Antibody Fv variants against a Bifidobacterium DUF559 domain-containing protein

The target, a DUF559 domain-containing protein from Bifidobacterium: MSNLTPYAQQLRKNMTREERKLWFGFFRSLPLTINRQKVIGPYIVDFYCAKARLVIELDGSQHYQIPGKRSDSRRDAFLRNQSMEVARYPNNEVNHHFEAVCADIARRIHDRAKRFS

The starting Fv, numbered sequentially along each chain: VH: DVQLQESGPSLVKPSQTLSLTCSVTGDIIDFLSRSWIRKFPGNRLEYMGFVNYEGNTSYNPSLKSRISITRDTSKNQYYLDLNSVTTEDTATYYCANSNPDYWGQGTLVTVSA VL: DIVLTQSPATLSVTPGNSVSLSCRASQSVSLSLHWYQQKSHESPRLLIKYAYLLESGIPSRFSGSGSGTDFTLSINSVETEDFGMYFCQQTKTNNKTFGGGTKLEIK

Computed backbone of the complex, before any changes:
Amino acid sequence: MSNLTPYAQQLRKNMTREERKLWFGFFRSLPLTINRQKVIGPYIVDFYCAKARLVIELDGSQHYQIPGKRSDSRRDAFLRNQSMEVARYPNNEVNHHFEAVCADIARRIHDRAKRFS
Amino acid sequence: DVQLQESGPSLVKPSQTLSLTCSVTGDIIDFLSRSWIRKFPGNRLEYMGFVNYEGNTSYNPSLKSRISITRDTSKNQYYLDLNSVTTEDTATYYCANSNPDYWGQGTLVTVSA
Amino acid sequence: DIVLTQSPATLSVTPGNSVSLSCRASQSVSLSLHWYQQKSHESPRLLIKYAYLLESGIPSRFSGSGSGTDFTLSINSVETEDFGMYFCQQTKTNNKTFGGGTKLEIK
Repeated sequence: MSNLTPYAQQLRKNMTREERKLWFGFFRSLPLTINRQKVIGPYIVDFYCAKARLVIELDGSQHYQIPGKRSDSRRDAFLRNQSMEVARYPNNEVNHHFEAVCADIARRIHDRAKRFS
Repeated sequence: DVQLQESGPSLVKPSQTLSLTCSVTGDIIDFLSRSWIRKFPGNRLEYMGFVNYEGNTSYNPSLKSRISITRDTSKNQYYLDLNSVTTEDTATYYCANSNPDYWGQGTLVTVSA
Repeated sequence: DIVLTQSPATLSVTPGNSVSLSCRASQSVSLSLHWYQQKSHESPRLLIKYAYLLESGIPSRFSGSGSGTDFTLSINSVETEDFGMYFCQQTKTNNKTFGGGTKLEIK
């Protein structure tokens, strides 16, 4: 039994600027449940929408201590085997093209929620 | 919770500058854009412009020569200046942020001689 | 800039009936279209963002659809508290224009 819960709680308390921008500027007010720093198996993902089985990841300085900010192929395979999609957005896009990021997330939720209804 | 409150004069004479302040209290989200919107008599809404967290601005082209939106992050305030007003600038002015998720209650400004 | 045309300008409805409000954009805004309700003497209230995402606290009788240039706000079984003005807004561009509004009133 992996005890990732304390790490996830710490990450929620210490959100990056870009995570705070997406949470408070977009996700918080949605009628869909969006989980922050969600534990999925042996991994912690930045944001998760269960209704769309959609993982949203922000690429930036937060991940520089993990072997290269790239997806671990084992992590990606695990998430795909759970019928999950991973959408990745660079911090620069969140900071400078925020509307476009929100619209793309909304589109992914729309398209995927139809599949799982 | 976030609250926005407009303040400033309710009456301005033609050709003067209309100056309004938006005060932000509660859960301050300093990385969101700060916007001004106005509602004319007859229920038409007009987006006026924004200032973002980096201090960059974008204005409605119809107002570009007359409008200035500025901020003071130390006071959690942002400001609207609209130069050379006419009676056609009579409206209820709102401050708001982001895709405006939070609106102030609005302040009616009348432009008349 | 992007012009949003709302129709009809006024919609009279008996409570309990369903209605649809139209917003058409002069060019594609993708999903970057949002719906607001404004009652007399109140600030606008966000109902739906990104064409279809119902804002937290908004009753499920409200729904939105469309993409690109044609958008619809639907209200199933209109209630008396639903009467007022409805506006669409696009945020595809920095000049985040509003539509002219639809007044929903009791028949």

All structures here were computed rather than measured, and every statement about binding is a prediction drawn from a modeled interface.

The first variant made heavy L32F + light E55N in the starting template. Heavy L32 had grazed target G25, and light E55 had hydrogen-bonded to target S29. The changes tightened the binder's predicted hold. F32 settled against G25, while N55 only brushed S29. Glycine leaves room for a flat ring to approach a helix, which may have outweighed the lost bond. This variant became the template, the best design so far and the base for further changes.

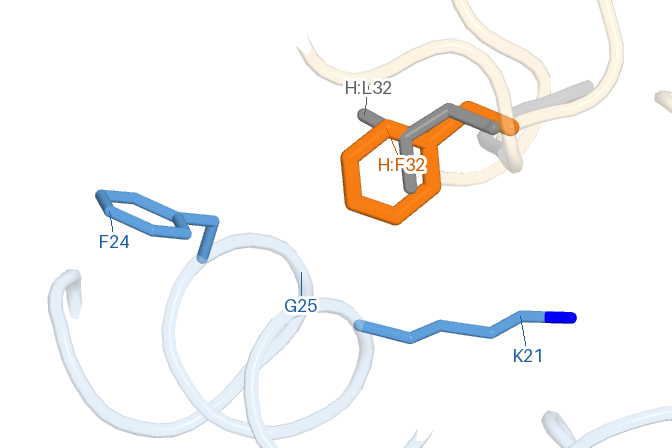
Heavy L32F near target K21, F24 and G25, with the old side chain gray, the new one orange and target residues blue. Only one of the repeated predictions is pictured each time, with dashes for its possible hydrogen bonds; the discussion ignores those that don't recur across predictions.

Next came light Y52W + T91V. Y52, in CDR-L2, had lain against target A106 and H110, hydrogen-bonding to the backbone of both, and T91, in CDR-L3, had hydrogen-bonded to target E99. The modeled interaction benefited. W52 kept both contacts and the A106 bond, and its larger ring reached target I109. V91 rested against E99, which lost a bond to heavy N99 but gained a salt bridge with light K96. Heavy E54 also bonded to target H96. Wider nonpolar contact or the new polar pairings could explain the gain. Both changes entered the template.

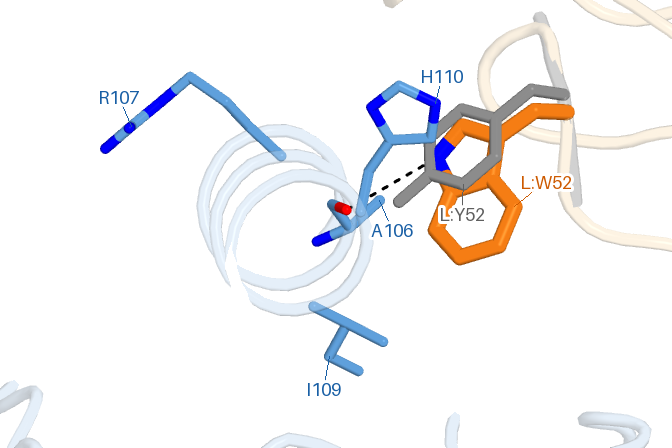
Light Y52W near target A106, R107, I109 and H110.

Heavy E54Y + N99R replaced the CDR-H2 glutamate bonded to target H96 and the CDR-H3 asparagine beside target G25. The predicted verdict against the template was unfavorable. Y54 leaned on target N95 and H96, while R99 bonded to the G25 backbone and met target E99. However, light V91 and K96 lost their contacts with E99, suggesting that the long arginine disturbed an existing arrangement.

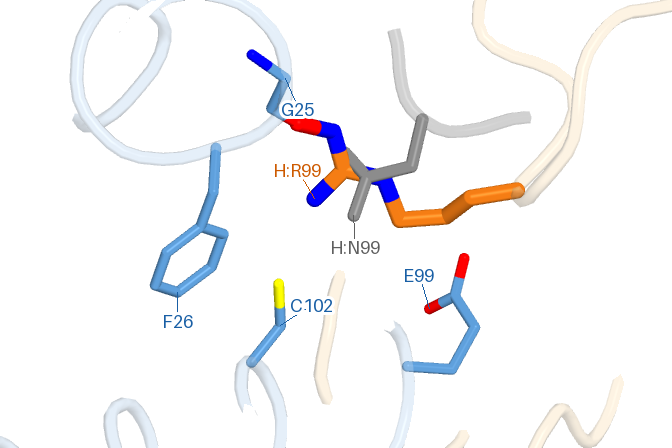
Heavy N99R near target G25, F26, E99 and C102, with the old binder laid onto the new pose.

In light Y50K + N55H, the old N55 had only skimmed target S29, whereas Y50 had nestled among target F26, C102, A103 and A106 and hydrogen-bonded to E99. The variant was predicted to lose to the template by a wide margin. No reliable pose emerged, so its contacts were unknown. A charged, flexible lysine was plausibly a poor substitute for a ring on this mostly nonpolar patch.

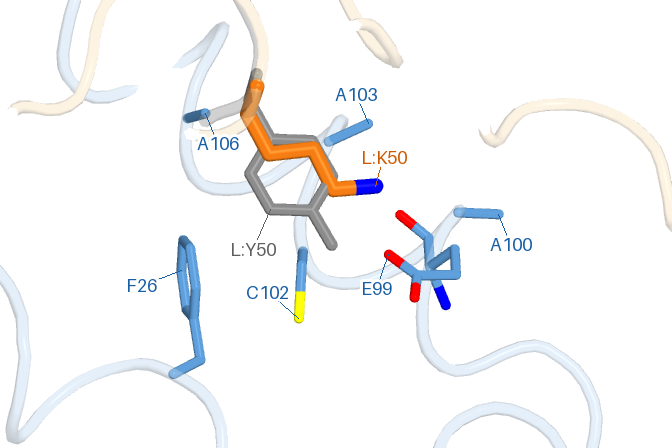
Light Y50K near target F26, E99, A100, C102, A103 and A106, with the variant laid onto the earlier design's pose.

Light L31Q + Y50I replaced the same tyrosine along with a CDR-L1 leucine lying against target R107. Predicted affinity fell far below the template's. Q31 merely grazed target A103, I50 retained only A103, and light W52 lost its bond to target A106 and its contact with I109. Greasiness alone apparently could not supply the ring's reach, though L31Q may have shared the blame.

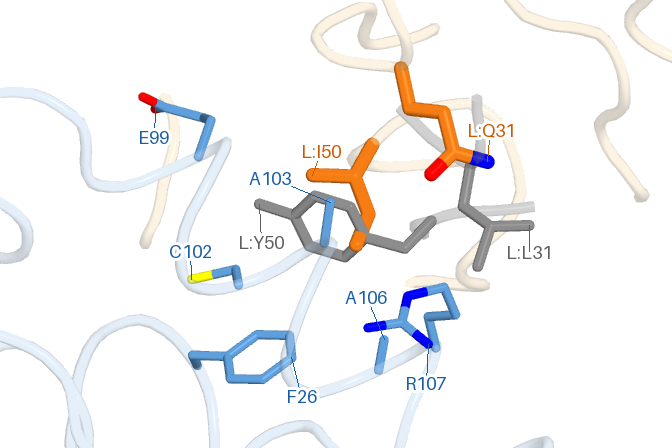
Light Y50I + L31Q near target F26, E99, C102, A103, A106 and R107.

Heavy F32E + light N55R exchanged a ring that now touched target K21, G25 and F98, and the asparagine at the edge of target S29. The pair left the modeled hold much looser than the template's. E32 scarcely reached target F24, and R55 found no lasting partner. A carboxylate is costly to strip of water, so it probably suited the ring's site poorly.

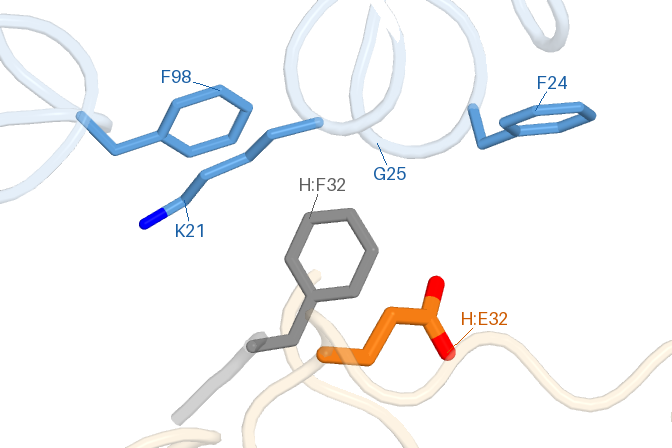
Heavy F32E near target K21, F24, G25 and F98.

Heavy F32Y + light Y50F added a hydroxyl to the ring over target G25 and removed the one bonded to target E99. The predicted interaction suffered relative to the template. Y32 kept only G25. F50 still met target F26, E99, C102 and A103, but lost A106 and the hydrogen bond. Either hydroxyl change could have been responsible.

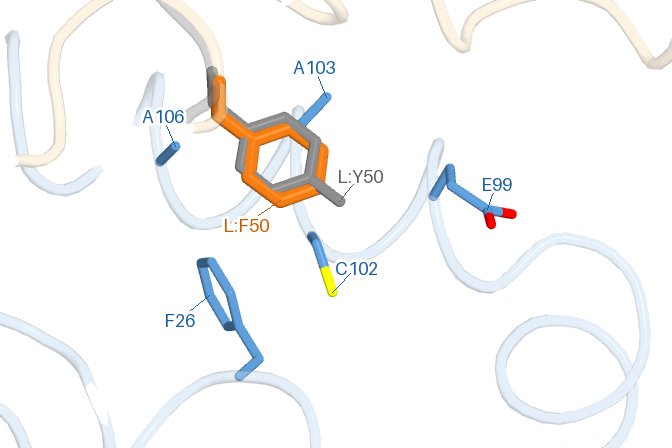
Light Y50F near target F26, E99, C102, A103 and A106.

Heavy F32L + N99Q altered two residues bordering target G25, restoring the original leucine in CDR-H1. The computed verdict again went to the template. Q99 reached target F98, but L32 made no stable contact. This supported a role for phenylalanine in the first variant's gain, without isolating it.

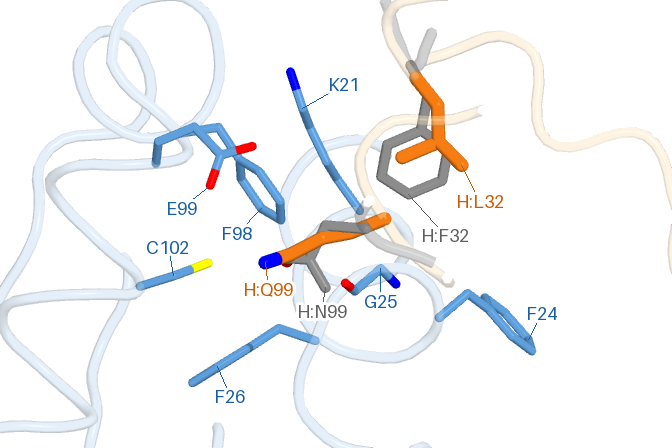
Heavy N99Q + F32L near target K21, F24, G25, F26, F98, E99 and C102.

Heavy F31I + Y53D replaced two rings. F31, in CDR-H1, had rested on target R20 and K21, and Y53, in CDR-H2, on target R17 and N95. The variant was predicted to beat the template. I31 lay along R17, R20 and K21, D53 formed salt bridges with R17 and K21, and heavy F32 shifted from K21 to target F24. Arginine and lysine have nonpolar stems and charged tips, and this pair seemed to satisfy both. The changes were carried into the template.

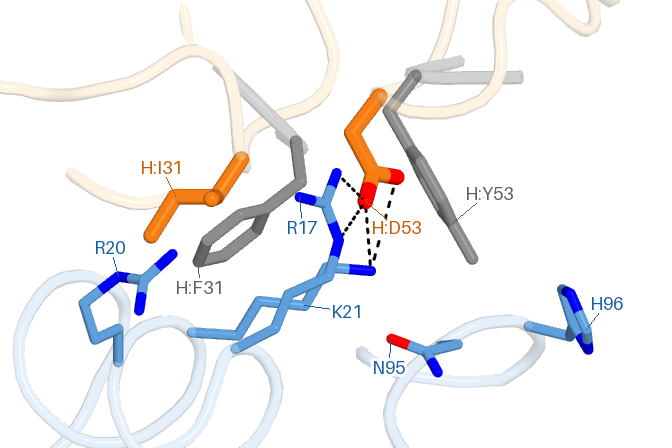
Heavy F31I + Y53D near target R17, R20, K21, N95 and H96.

Heavy N52D + N99E introduced acids at a CDR-H2 position without steady contacts and at one touching target G25 and F98. Expected affinity stayed about level with the new template's. D52 remained unengaged, and heavy E99 kept the asparagine's partners. Heavy D30 gained a salt bridge with target R20 while light Y50 lost its bond to target E99, effects that perhaps canceled. The template was retained.

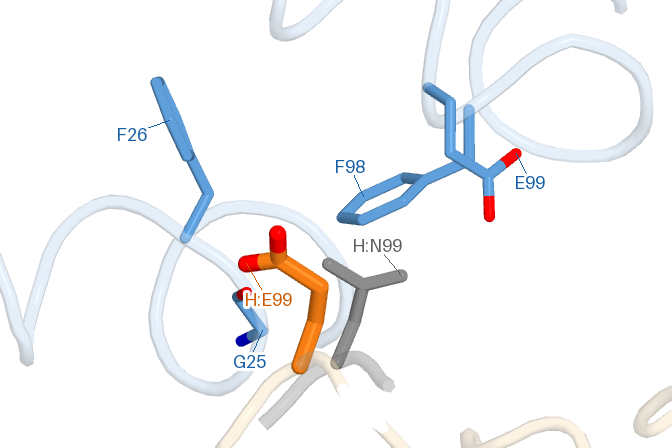
Heavy N99E near target G25, F26, F98 and E99.

Heavy F32P + light Y50G removed the ring against target F24 and G25 and the ring spanning target F26 to the helix bearing A103. The predicted hold became far looser than the template's, and no trustworthy pose was found. Both aromatic surfaces were gone, and proline and glycine may also have distorted the loops.

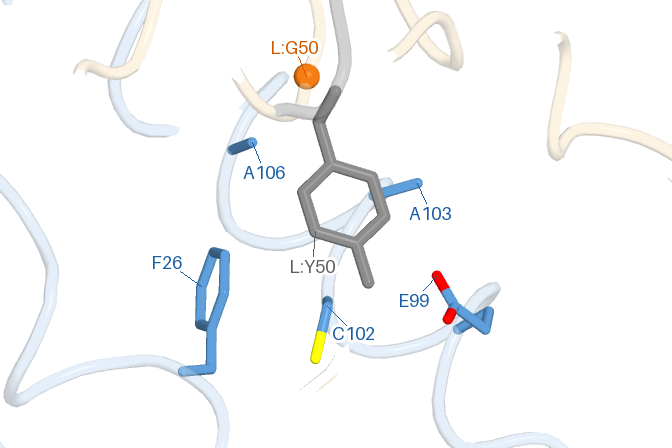
Light Y50G near target F26, E99, C102, A103 and A106.

Heavy F32I + light S32R changed that phenylalanine and a CDR-L1 serine just within reach of target E99 and A103. The modeled interaction suffered compared with the template. R32 pressed against target E99 and A100 without a salt bridge, and I32 only brushed target K21, F24 and G25. Heavy D27 gained a salt bridge with target R28, but heavy I31 lost R17 and K21, and heavy E54 lost its H96 bond. The heavy loops had apparently shifted to a poorer fit.

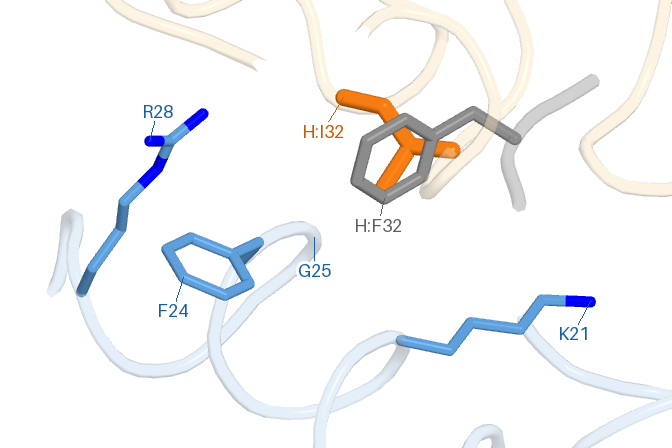
Heavy F32I near target K21, F24, G25 and R28.

In heavy P100R + light W52F, the proline had skimmed target F24 and G25, while the tryptophan had covered target A106, I109 and H110. The predicted verdict was neutral, so the template stayed. R100 engaged nothing steadily, and F52 kept A106 and H110 but lost I109 and the backbone bond. A smaller ring seemed sufficient, which cautioned against crediting tryptophan alone for the earlier gain.

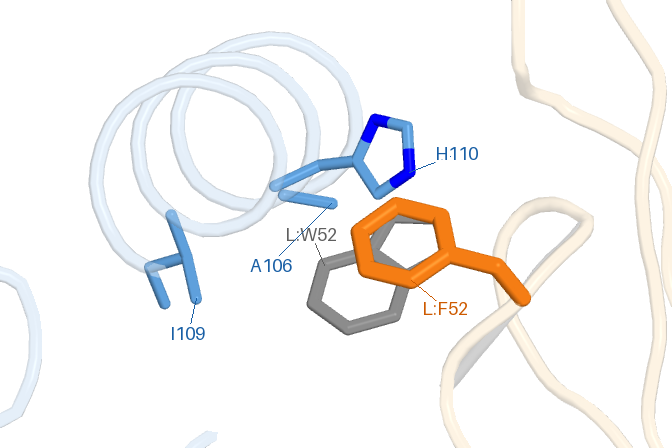
Light W52F near target A106, I109 and H110.

Heavy S98R + N99S replaced CDR-H3 residues that had, respectively, grazed target E99 and rested against target G25 and F98. The model suggested a likely tie with the template, which was kept. R98 bonded to the backbone of target F24, S99 lost contact, and heavy I29 met target R20. Gains and losses may have balanced.

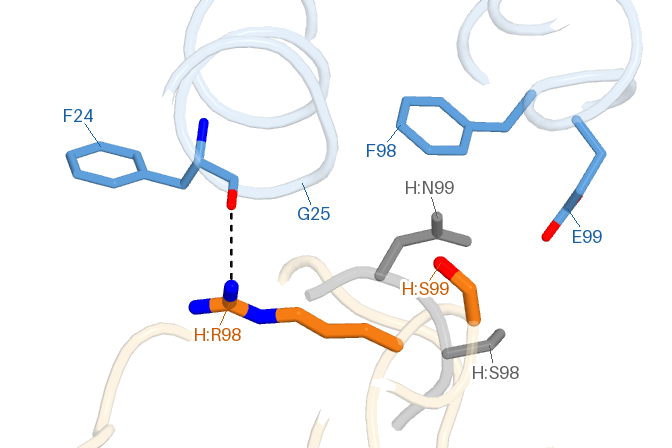
Heavy N99S + S98R near target F24, G25, F98 and E99.

Light L53N + L54I changed adjacent CDR-L2 leucines. L53 had sat among target F26, L30 and A106, while L54 had brushed target S29 and P31. Predicted affinity dropped below the template's. I54 met P31, but N53 hardly reached A106, which light Y50 and W52 also lost. A polar amide probably fitted this nonpolar cluster poorly.

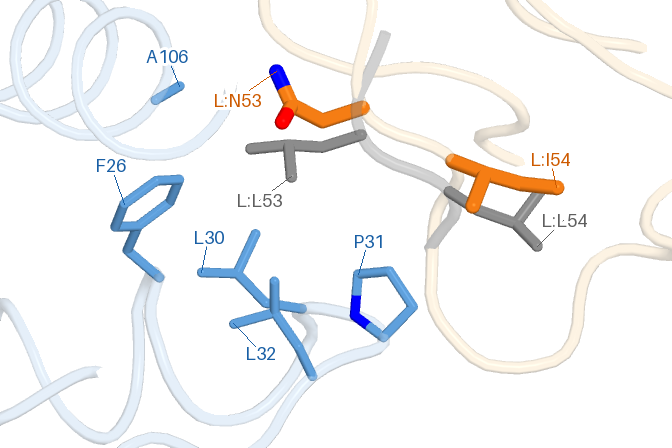
Light L53N + L54I near target F26, L30, P31, L32 and A106.

Light S32Y + L53M replaced the serine near target E99 and A103 and the leucine in that cluster. The computed hold was far looser than the template's. Y32 met target A100 and A103, and M53 kept all the leucine's partners, so the contacts did not explain the loss. Crowding by tyrosine or a poorer fit of methionine were both possible.

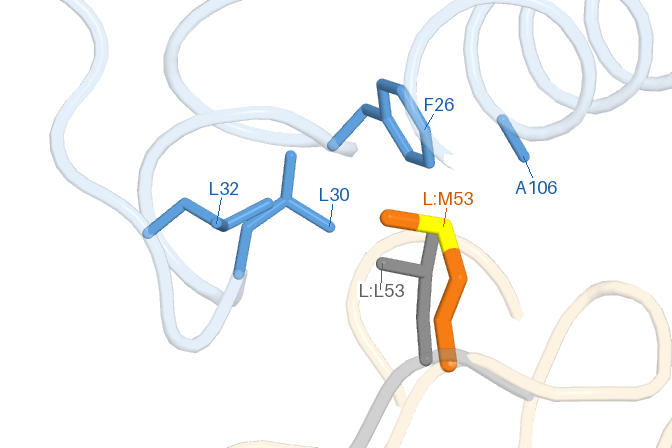
Light L53M near target F26, L30, L32 and A106.

The best design overall combined heavy F31I + L32F + Y53D with light Y52W + E55N + T91V. It had a confidently modeled interface and was predicted to bind far better than the start.

Its sequence was: VH: DVQLQESGPSLVKPSQTLSLTCSVTGDIIDIFSRSWIRKFPGNRLEYMGFVNDEGNTSYNPSLKSRISITRDTSKNQYYLDLNSVTTEDTATYYCANSNPDYWGQGTLVTVSA VL: DIVLTQSPATLSVTPGNSVSLSCRASQSVSLSLHWYQQKSHESPRLLIKYAWLLNSGIPSRFSGSGSGTDFTLSINSVETEDFGMYFCQQVKTNNKTFGGGTKLEIK

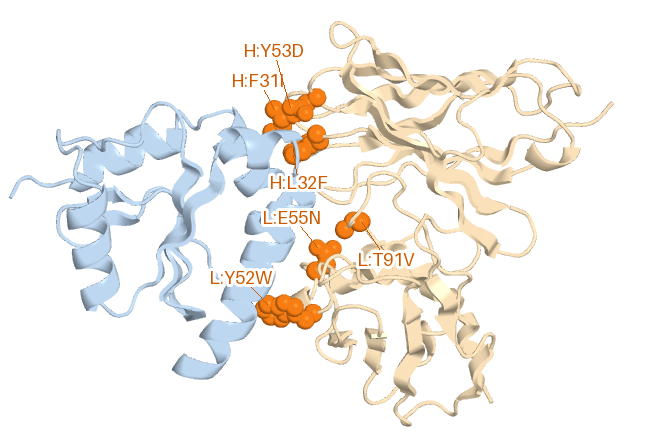
The whole final complex, with the target pale blue, the binder pale orange and side chains differing from the start as orange spheres.

The predictions favored covering the target's nonpolar surface around F26, L30, A103 and A106 with tyrosine at light 50 and leucine at light 53, plus an aromatic ring at light 52 against target A106 and H110. They favored phenylalanine at heavy 32 over target F24 and G25, and isoleucine at heavy 31 paired with aspartate at heavy 53 for the basic stretch of R17, R20 and K21. Target E99 was served by the light Y50 hydroxyl, V91 and K96, target H96 by heavy E54, and target S29 by light K49 and S56. Heavy 98 to 100 tolerated several substitutions without a predicted gain. The models argued against replacing light Y50, light L53 or heavy F32, and against bulky side chains at light 32, although paired changes left each individual contribution an inference.